Antibody design against a bacterial helix-turn-helix protein

The target is a bacterial protein containing a cro/C1-type helix-turn-helix (HTH) domain, and the sequence used may be only part of it. The binder is an antibody Fv. Every structure and outcome here is computed, and none rests on a binding measurement.

Target sequence: MPKELITLGDHIKKKRLENNLFQKDVGKIIGTDNFTIVNWEKNSTKNIPAKYYPKIMKFLNSCPLINNTKKSPTTFSEKIKLHRLHQGLNQKQFSQLLEVDSTTVKFWESGERKPSEKTAEKLKVIIGG

Starting design: VH: QVQLQESGPGLVAPSQSLSITCTVSGFSLTSRNVNWVRQPPGKGLEWLGMIFRNGNEAYNSALKSRLSISKDNSKSQVFLKMNSLHTDDTARYYCARSRAAPLAYWGQGTTLTVSS VL: DIVLTQSPASLSASVGETVTITCRASGNLYNYLAWYQQKQGKSPQLLVYYVSRLADGVPSRFSGSGSGTQYSLKINSLQPDDFGSYYCQHVSVNSVTFGGGTKLEIK

Computed backbone of the complex, before any changes:
Amino acid sequence: MPKELITLGDHIKKKRLENNLFQKDVGKIIGTDNFTIVNWEKNSTKNIPAKYYPKIMKFLNSCPLINNTKKSPTTFSEKIKLHRLHQGLNQKQFSQLLEVDSTTVKFWESGERKPSEKTAEKLKVIIGG
Amino acid sequence: QVQLQESGPGLVAPSQSLSITCTVSGFSLTSRNVNWVRQPPGKGLEWLGMIFRNGNEAYNSALKSRLSISKDNSKSQVFLKMNSLHTDDTARYYCARSRAAPLAYWGQGTTLTVSS
Amino acid sequence: DIVLTQSPASLSASVGETVTITCRASGNLYNYLAWYQQKQGKSPQLLVYYVSRLADGVPSRFSGSGSGTQYSLKINSLQPDDFGSYYCQHVSVNSVTFGGGTKLEIK
Repeated sequence: MPKELITLGDHIKKKRLENNLFQKDVGKIIGTDNFTIVNWEKNSTKNIPAKYYPKIMKFLNSCPLINNTKKSPTTFSEKIKLHRLHQGLNQKQFSQLLEVDSTTVKFWESGERKPSEKTAEKLKVIIGG
Repeated sequence: QVQLQESGPGLVAPSQSLSITCTVSGFSLTSRNVNWVRQPPGKGLEWLGMIFRNGNEAYNSALKSRLSISKDNSKSQVFLKMNSLHTDDTARYYCARSRAAPLAYWGQGTTLTVSS
Repeated sequence: DIVLTQSPASLSASVGETVTITCRASGNLYNYLAWYQQKQGKSPQLLVYYVSRLADGVPSRFSGSGSGTQYSLKINSLQPDDFGSYYCQHVSVNSVTFGGGTKLEIK
């Protein structure tokens, strides 16, 4: 049992142990192999691919957030990121769906750029609706 | 003003191939995605596939083995090709432009009849 | 793949009535849900996108609502020009899905 829940891998390990599951069992639930779960729990994987997030969030029954332990998003950047991850989309795929430049979502999620007022209104309908 | 217009052969025999052209005006094919949709007589709408502004393609999984979508940005044309036609492919074929997901602009459609 | 189920498949109503058409999804649509109107012999026309936003020129007696897997199109005070077929539609990164349609006929 991890002492602190810092990474997504820590959250996965805690939930697995609470449910008396082996790492291979979690692999079946999330749709990946045993070695991948081991690497995630050891924090050996730098970035867990977005395609796994829908099943990870379902397994955790929580919003592990965008990189920390918050229960829900509070900023616009966090809300965009969570909406994207619930769909299992990486930033390039989400940019394609929104028909914006391939790096635009990256800049929104980092906070480096804010969308225009008109674009922000459209995004609120999608993410807040 | 945005316009899309389909042109095709009208009548094709079974087992042959379809080629339909969508000619667009009022926008650049490098800035917007274009979709193909068909509608059999008296039935609903069926999405066939799309070509993205960057040239990538996506297809209806049930039809993917028979479909090819391409474009010529300089001629403002999008092409739909479908092989191994059946009489069930008889339909009105539309091209439509997306704008951040919804299909906001549609052509008038062109009717394809697949008959011996 | 997402499946969209519209109900009813057909509906008869009088001018001035209010009607509601529903679209149920096999999975969460994340608010990527649109509605189209198709009149006899014409191309489909966008009515509503992102669940509730009206397309340009669409009268305010049309309204969309819903979330998750359940969505509705409401038409207040039906006009003669409103009769035709209505389709819901979902878009994902690599695919588009239409509902089976609802035919709205004059009673």

The site spans helical residues around H83 to Q87, K92 to L98 and E121 to I126, along with loop residues L89, E99, V100 and D101. Binder residues carry the prefix H: for the heavy chain or L: for the light chain, and target residues have no prefix. Numbering is sequential along each chain, without a standard antibody scheme. Each step modifies the best design so far and is compared with it.

1. Q: In CDR-L1, L:N31 hydrogen-bonds to the backbone of V125 and I126, while L:Y32 hydrogen-bonds to H83 and rests against L97 and I126. What does L:N31S/L:Y32T do? A: It is predicted to diminish binding, so the starting design stays. The serine only grazes I126, and the threonine only grazes H83. Both are probably too short to reach their partners, and new heavy-chain contacts with Q96 and L98 do not compensate.

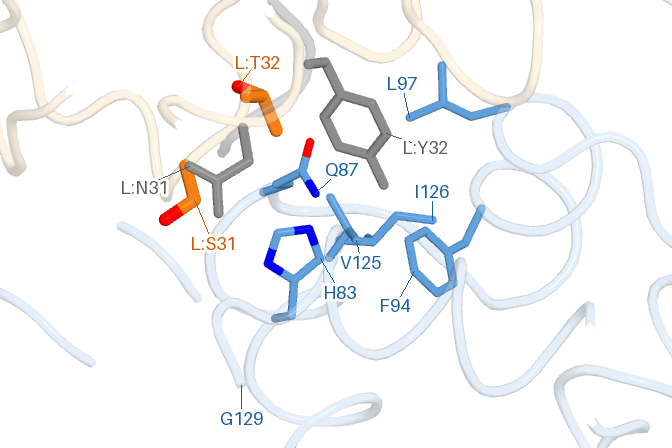
L:N31S/L:Y32T near H83, L97, V125 and I126, with old side chains in gray, new ones in orange and target residues in blue. The close-ups each come from a single predicted structure, whose polar contacts are dashed; the text counts only contacts that most of the models share.

2. Q: H:S98, in CDR-H3, hydrogen-bonds to E99. How does H:S98T fare? A: The replacement is predicted to be neutral and is not kept. Threonine makes the same bond, suggesting that either small hydroxyl side chain can serve this carboxylate.

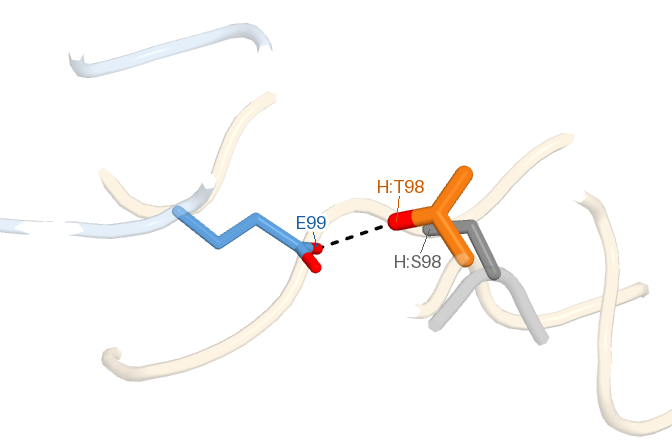
H:S98T beside E99.

3. Q: L:Y32 touches H83, L97 and I126. What follows from L:Y32Q alone? A: Predicted affinity decreases, and the tyrosine stays. Glutamine merely brushes H83 and Q87, although H:N33 gains a bond to the Q96 backbone. A flexible amide seems a poor substitute for a ring that covers nonpolar side chains while presenting a hydroxyl.

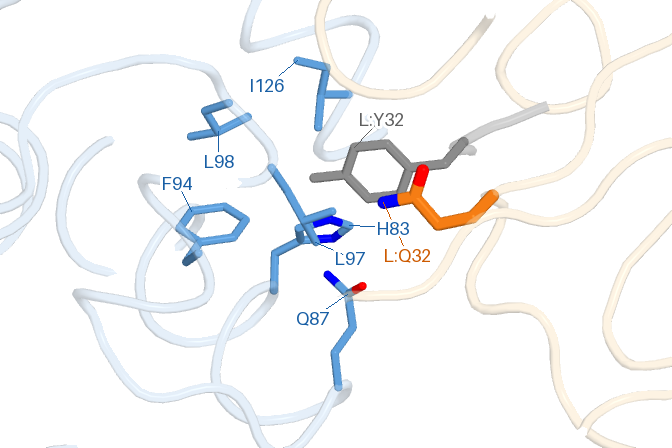
L:Y32Q among H83, Q87, L97 and I126.

4. Q: L:N31 bonds to the backbone of V125 and I126, and L:S52, in CDR-L2, just reaches V125. What is the effect of L:N31K/L:S52T? A: The pair is expected to enhance affinity and is carried forward. Lysine keeps the V125 bond and lies against both V125 and I126, while threonine remains marginal. L:Y32 now packs against H83, and L:R53 bonds to the E121 backbone. Lysine's long hydrocarbon stem may suit this nonpolar patch, but neither replacement is tested alone.

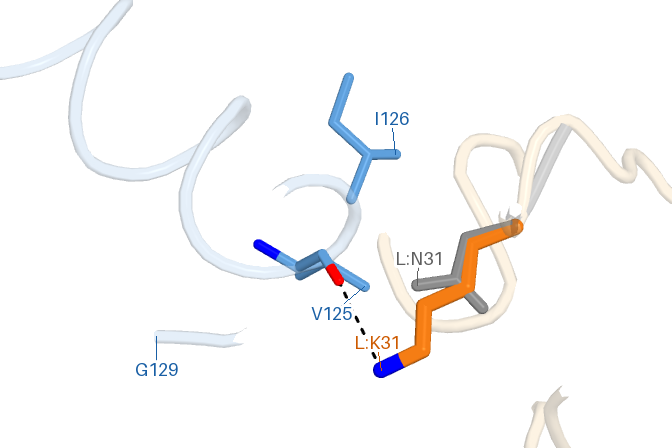
L:N31K next to V125, I126 and G129.

5. Q: H:N33, in CDR-H1, rests on E99, and L:Y32 contacts H83, L97 and I126. What happens with H:N33D/L:Y32P? A: This step is predicted to be strongly deleterious and is discarded. The complex cannot be modelled reliably, so any explanation is tentative. Aspartate could repel E99, while proline removes the aromatic ring and may distort the loop.

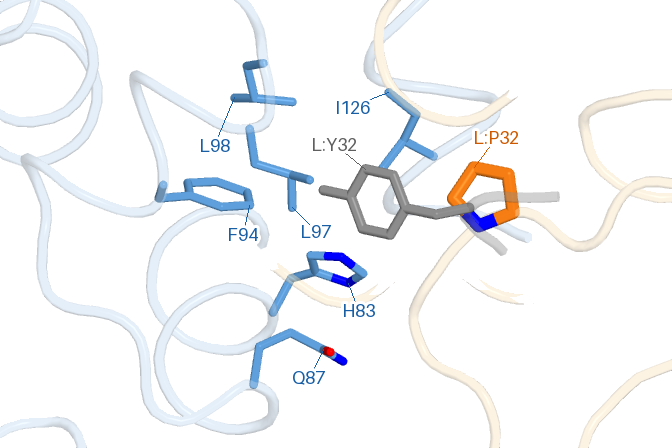
L:Y32P with H83, Q87, L97 and I126.

6. Q: H:S98 bonds to E99, L:Y32 spans H83, L97 and I126, and L:T52 skims V125. How does H:S98N/L:Y32K/L:T52I compare? A: Predicted affinity decreases sharply, and all three are dropped. No dependable binding arrangement emerges. Losing the tyrosine is a plausible cause, given step 3, but the other replacements may contribute.

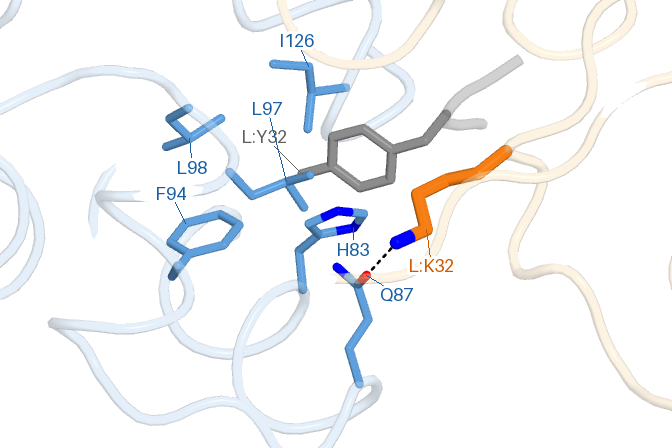
L:Y32K with H83, Q87, L97 and I126.

7. Q: L:Y30 bonds to the H86 backbone and lies against H86 and Q87, while framework residue L:Y49 grazes K122. What does L:Y30R/L:Y49D bring? A: It is expected to reduce affinity greatly and is set aside. Arginine keeps the backbone bond and the Q87 contact but stops packing against H86. Aspartate finds no stable partner, and L:R53 loses its E121 bond. A ring may suit H86 better, though with contacts also gained at E99 and Q87, the size of the drop is not well explained.

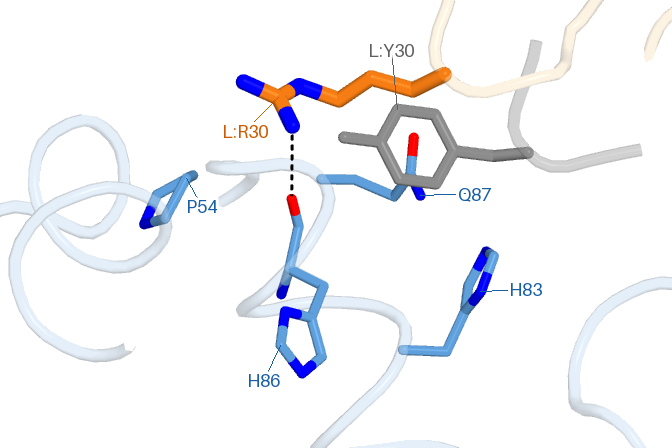
L:Y30R near H83, H86 and Q87.

8. Q: H:N54, in CDR-H2, has no lasting contact with the target. What comes of H:N54D? A: This replacement is predicted to boost binding and joins the best design so far. Aspartate hydrogen-bonds to Q96. In CDR-H1, H:R32 settles against E99, and H:N33 gains hydrogen bonds to Q96 and E99. The carboxylate is a good acceptor for the glutamine amide and may steady the neighbouring loop as well.

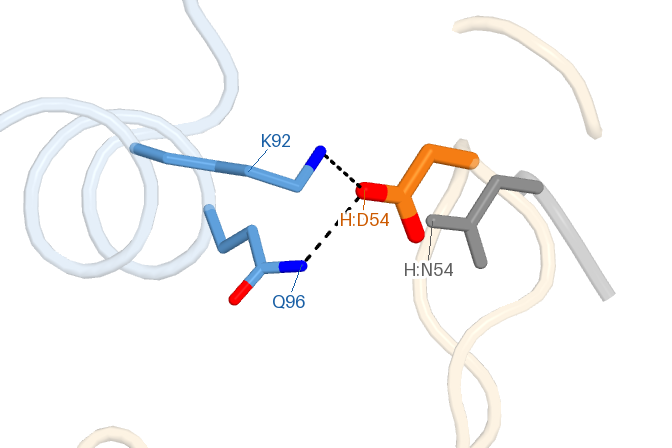
H:N54D near K92 and Q96.

9. Q: H:N33 bonds to the Q96 backbone and, through its own backbone, to E99. L:S92, in CDR-L3, lightly touches L97. What results from H:N33Y/L:S92V? A: The pair is predicted to diminish binding severely and is not retained. Its placement on the target is too uncertain to assign contacts. Tyrosine may be too bulky for the asparagine's position, but the valine's share is unknown.

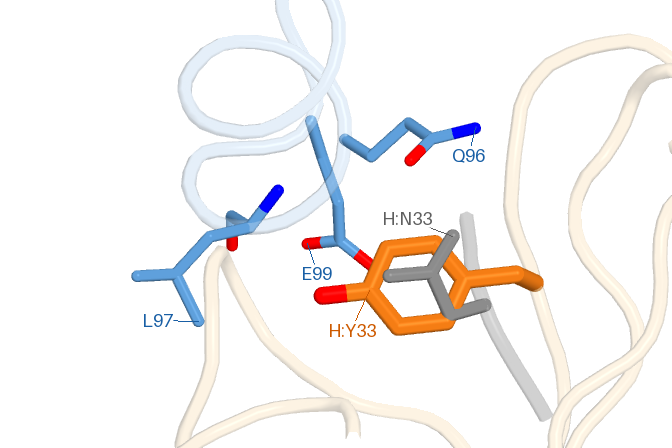
H:N33Y near Q96, L97 and E99, with the variant overlaid on the earlier design's pose.

10. Q: H:S31 brushes E99, and H:A100 packs against L98 while its backbone bonds to E99. L:R53 bonds to the E121 backbone and rests on V125. How does H:S31G/H:A100V/L:R53T fare? A: It is predicted to be deleterious, so the best design so far stands. Valine still meets L98 but loses the E99 bond, and neither glycine nor H:R32 holds contact with E99. Threonine only skims V125. A looser grip on E99 is one likely reason, though the three effects cannot be separated.

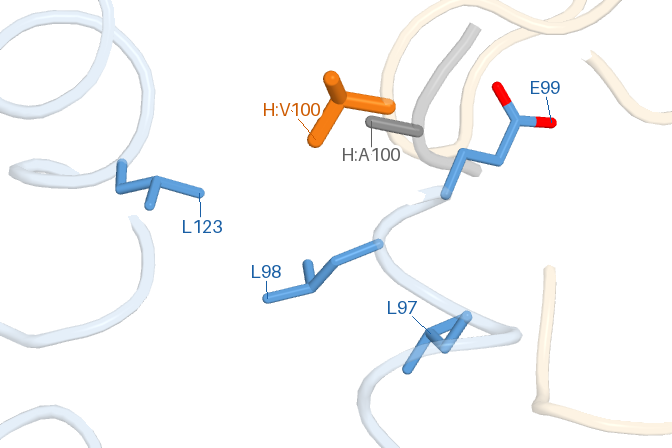
H:A100V beside L97, L98 and E99.

11. Q: In CDR-H2, H:F52 rests on Q96, and H:N56 just reaches K92 and Q96. L:Y30 lies against H86 and Q87, bonding to the H86 backbone. What does H:F52H/H:N56D/L:Y30H do? A: Predicted affinity increases, and all three are carried forward. H:D56 forms a salt bridge with K92 and a hydrogen bond with Q96, and H:D54 and L:V93 now pack against Q96. Both histidines preserve the ring packing, although the H86 bond is lost, as is one from H:R53 to the E99 backbone. The new charge pair is an appealing explanation, but it is not isolated.

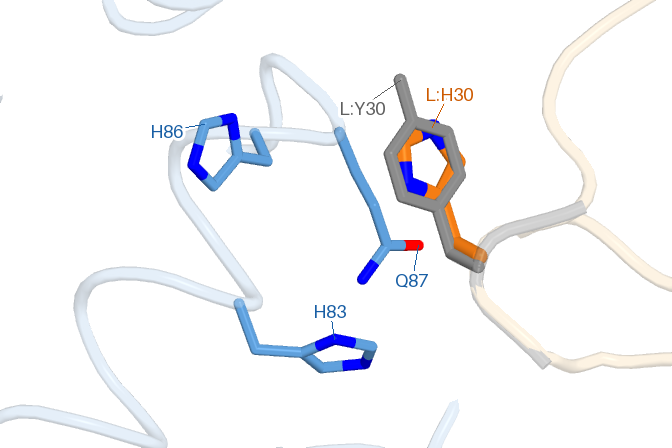
L:Y30H alongside H83, H86 and Q87.

12. Q: L:Y32 bonds to H83 and packs against H83, Q87, L97 and I126. What is the outcome of L:Y32H? A: It is expected to reduce affinity, and tyrosine is retained. Histidine keeps only the L97 contact. Being aromatic is apparently not enough here, as the smaller ring does not span the same surface.

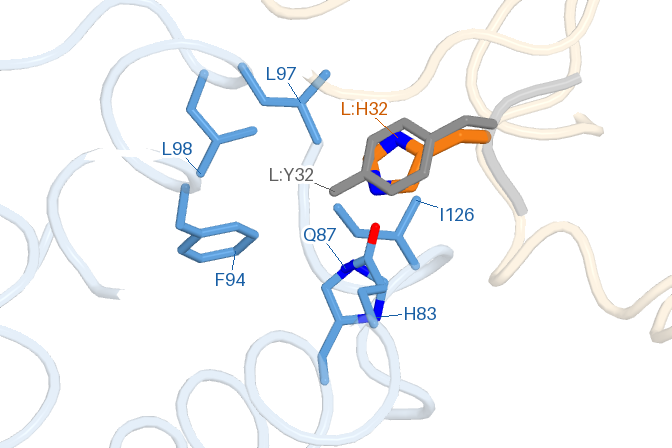
L:Y32H among H83, Q87, L97 and I126.

13. Q: L:R53 now makes a salt bridge and a backbone hydrogen bond with E121, and it rests on V125. What happens with L:R53L? A: Predicted affinity is essentially unchanged, and arginine stays. Leucine gives up E121 but packs against K122 and V125, while H:R53 regains its bond to the E99 backbone. These gains may offset the loss of a salt bridge, which often contributes little when exposed to water.

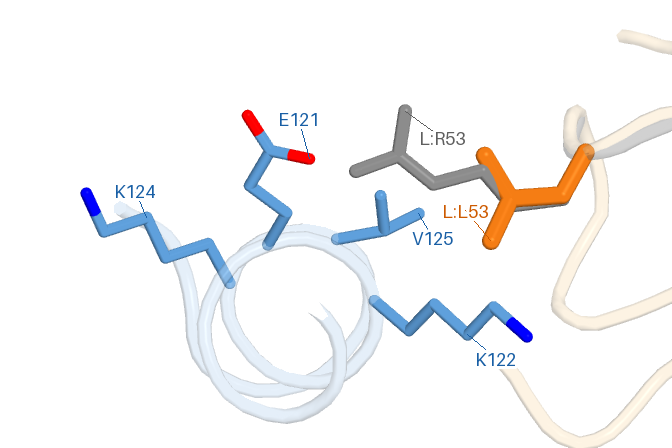
L:R53L near E121, K122 and V125.

14. Q: H:D54 bonds to and packs against Q96, and H:S98 bonds to E99. What follows from H:D54I/H:S98Y? A: The pair is predicted to diminish binding and is rejected. Isoleucine scarcely reaches K92 and Q96, and tyrosine lies against E99 without bonding to it. The salt bridges from H:R32 to E99 and from H:D56 to K92 also disappear. Bulk seems unable to stand in for this polar network.

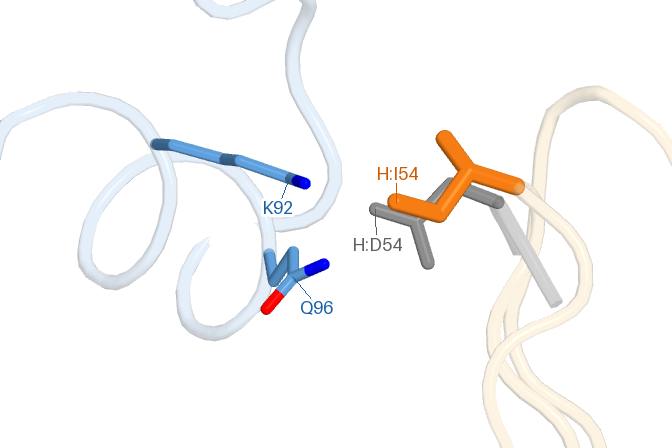
H:D54I near K92 and Q96.

15. Q: H:S98 bonds to E99, L:Y32 contacts H83, Q87, L97 and I126, and L:Y50 rests on I126. How does H:S98A/L:Y32R/L:Y50H compare? A: It is predicted to be highly deleterious and is not adopted. Alanine cannot make serine's bond, and H:R32 loses its salt bridge to E99. Arginine bonds to Q87 and touches L97 but leaves H83 and I126. Histidine gains packing and a backbone bond at V125, yet L:H30 loses H86 and L:K31 loses I126. Weakening both chains' contacts at once probably outweighs the gains.

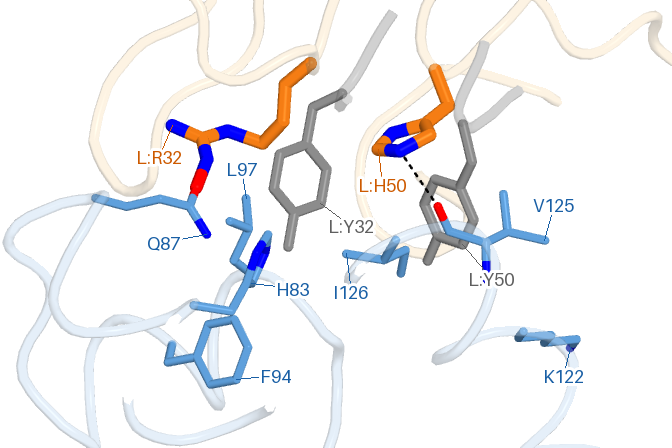
L:Y32R/L:Y50H near H83, Q87, L97, V125 and I126.

The best design overall comes from step 11 and carries H:F52H/H:N54D/H:N56D/L:Y30H/L:N31K/L:S52T. It is predicted to bind far more strongly than the starting design, with a confidently modelled interface.

Final design: VH: QVQLQESGPGLVAPSQSLSITCTVSGFSLTSRNVNWVRQPPGKGLEWLGMIHRDGDEAYNSALKSRLSISKDNSKSQVFLKMNSLHTDDTARYYCARSRAAPLAYWGQGTTLTVSS VL: DIVLTQSPASLSASVGETVTITCRASGNLHKYLAWYQQKQGKSPQLLVYYVTRLADGVPSRFSGSGSGTQYSLKINSLQPDDFGSYYCQHVSVNSVTFGGGTKLEIK

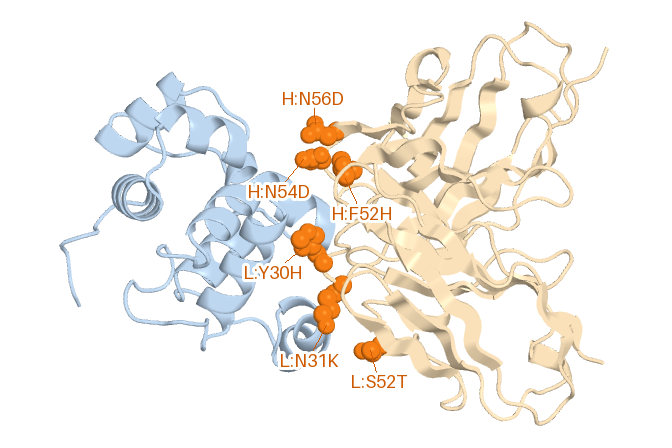
The whole final complex, with the target in pale blue, the binder in pale orange and side chains that differ from the start as orange spheres.

For this target, the predictions favor a heavy chain that supplies polar and charged partners. Aspartates at H:54 and H:56 engage Q96 and K92, with the clearest evidence for H:D54. E99 is held by H:R32, H:N33, a small hydroxyl side chain at H:98 and the backbone of H:A100, while H:R53 pairs with D101.

On the light chain, they favor tyrosine at L:32 to bridge H83, Q87, L97 and I126, since every variant lacking it is predicted to bind less well. A ring at L:30 covers H86 and Q87, L:K31 and L:Y50 lie against I126, and either arginine or leucine serves at L:53 beside V125.

Above all, the predictions argue against replacing L:Y32. On the weaker evidence of combined replacements, they also discourage acidic or bulky residues at H:33, anything but a small hydroxyl side chain at H:98, and a hydrophobic residue at H:54.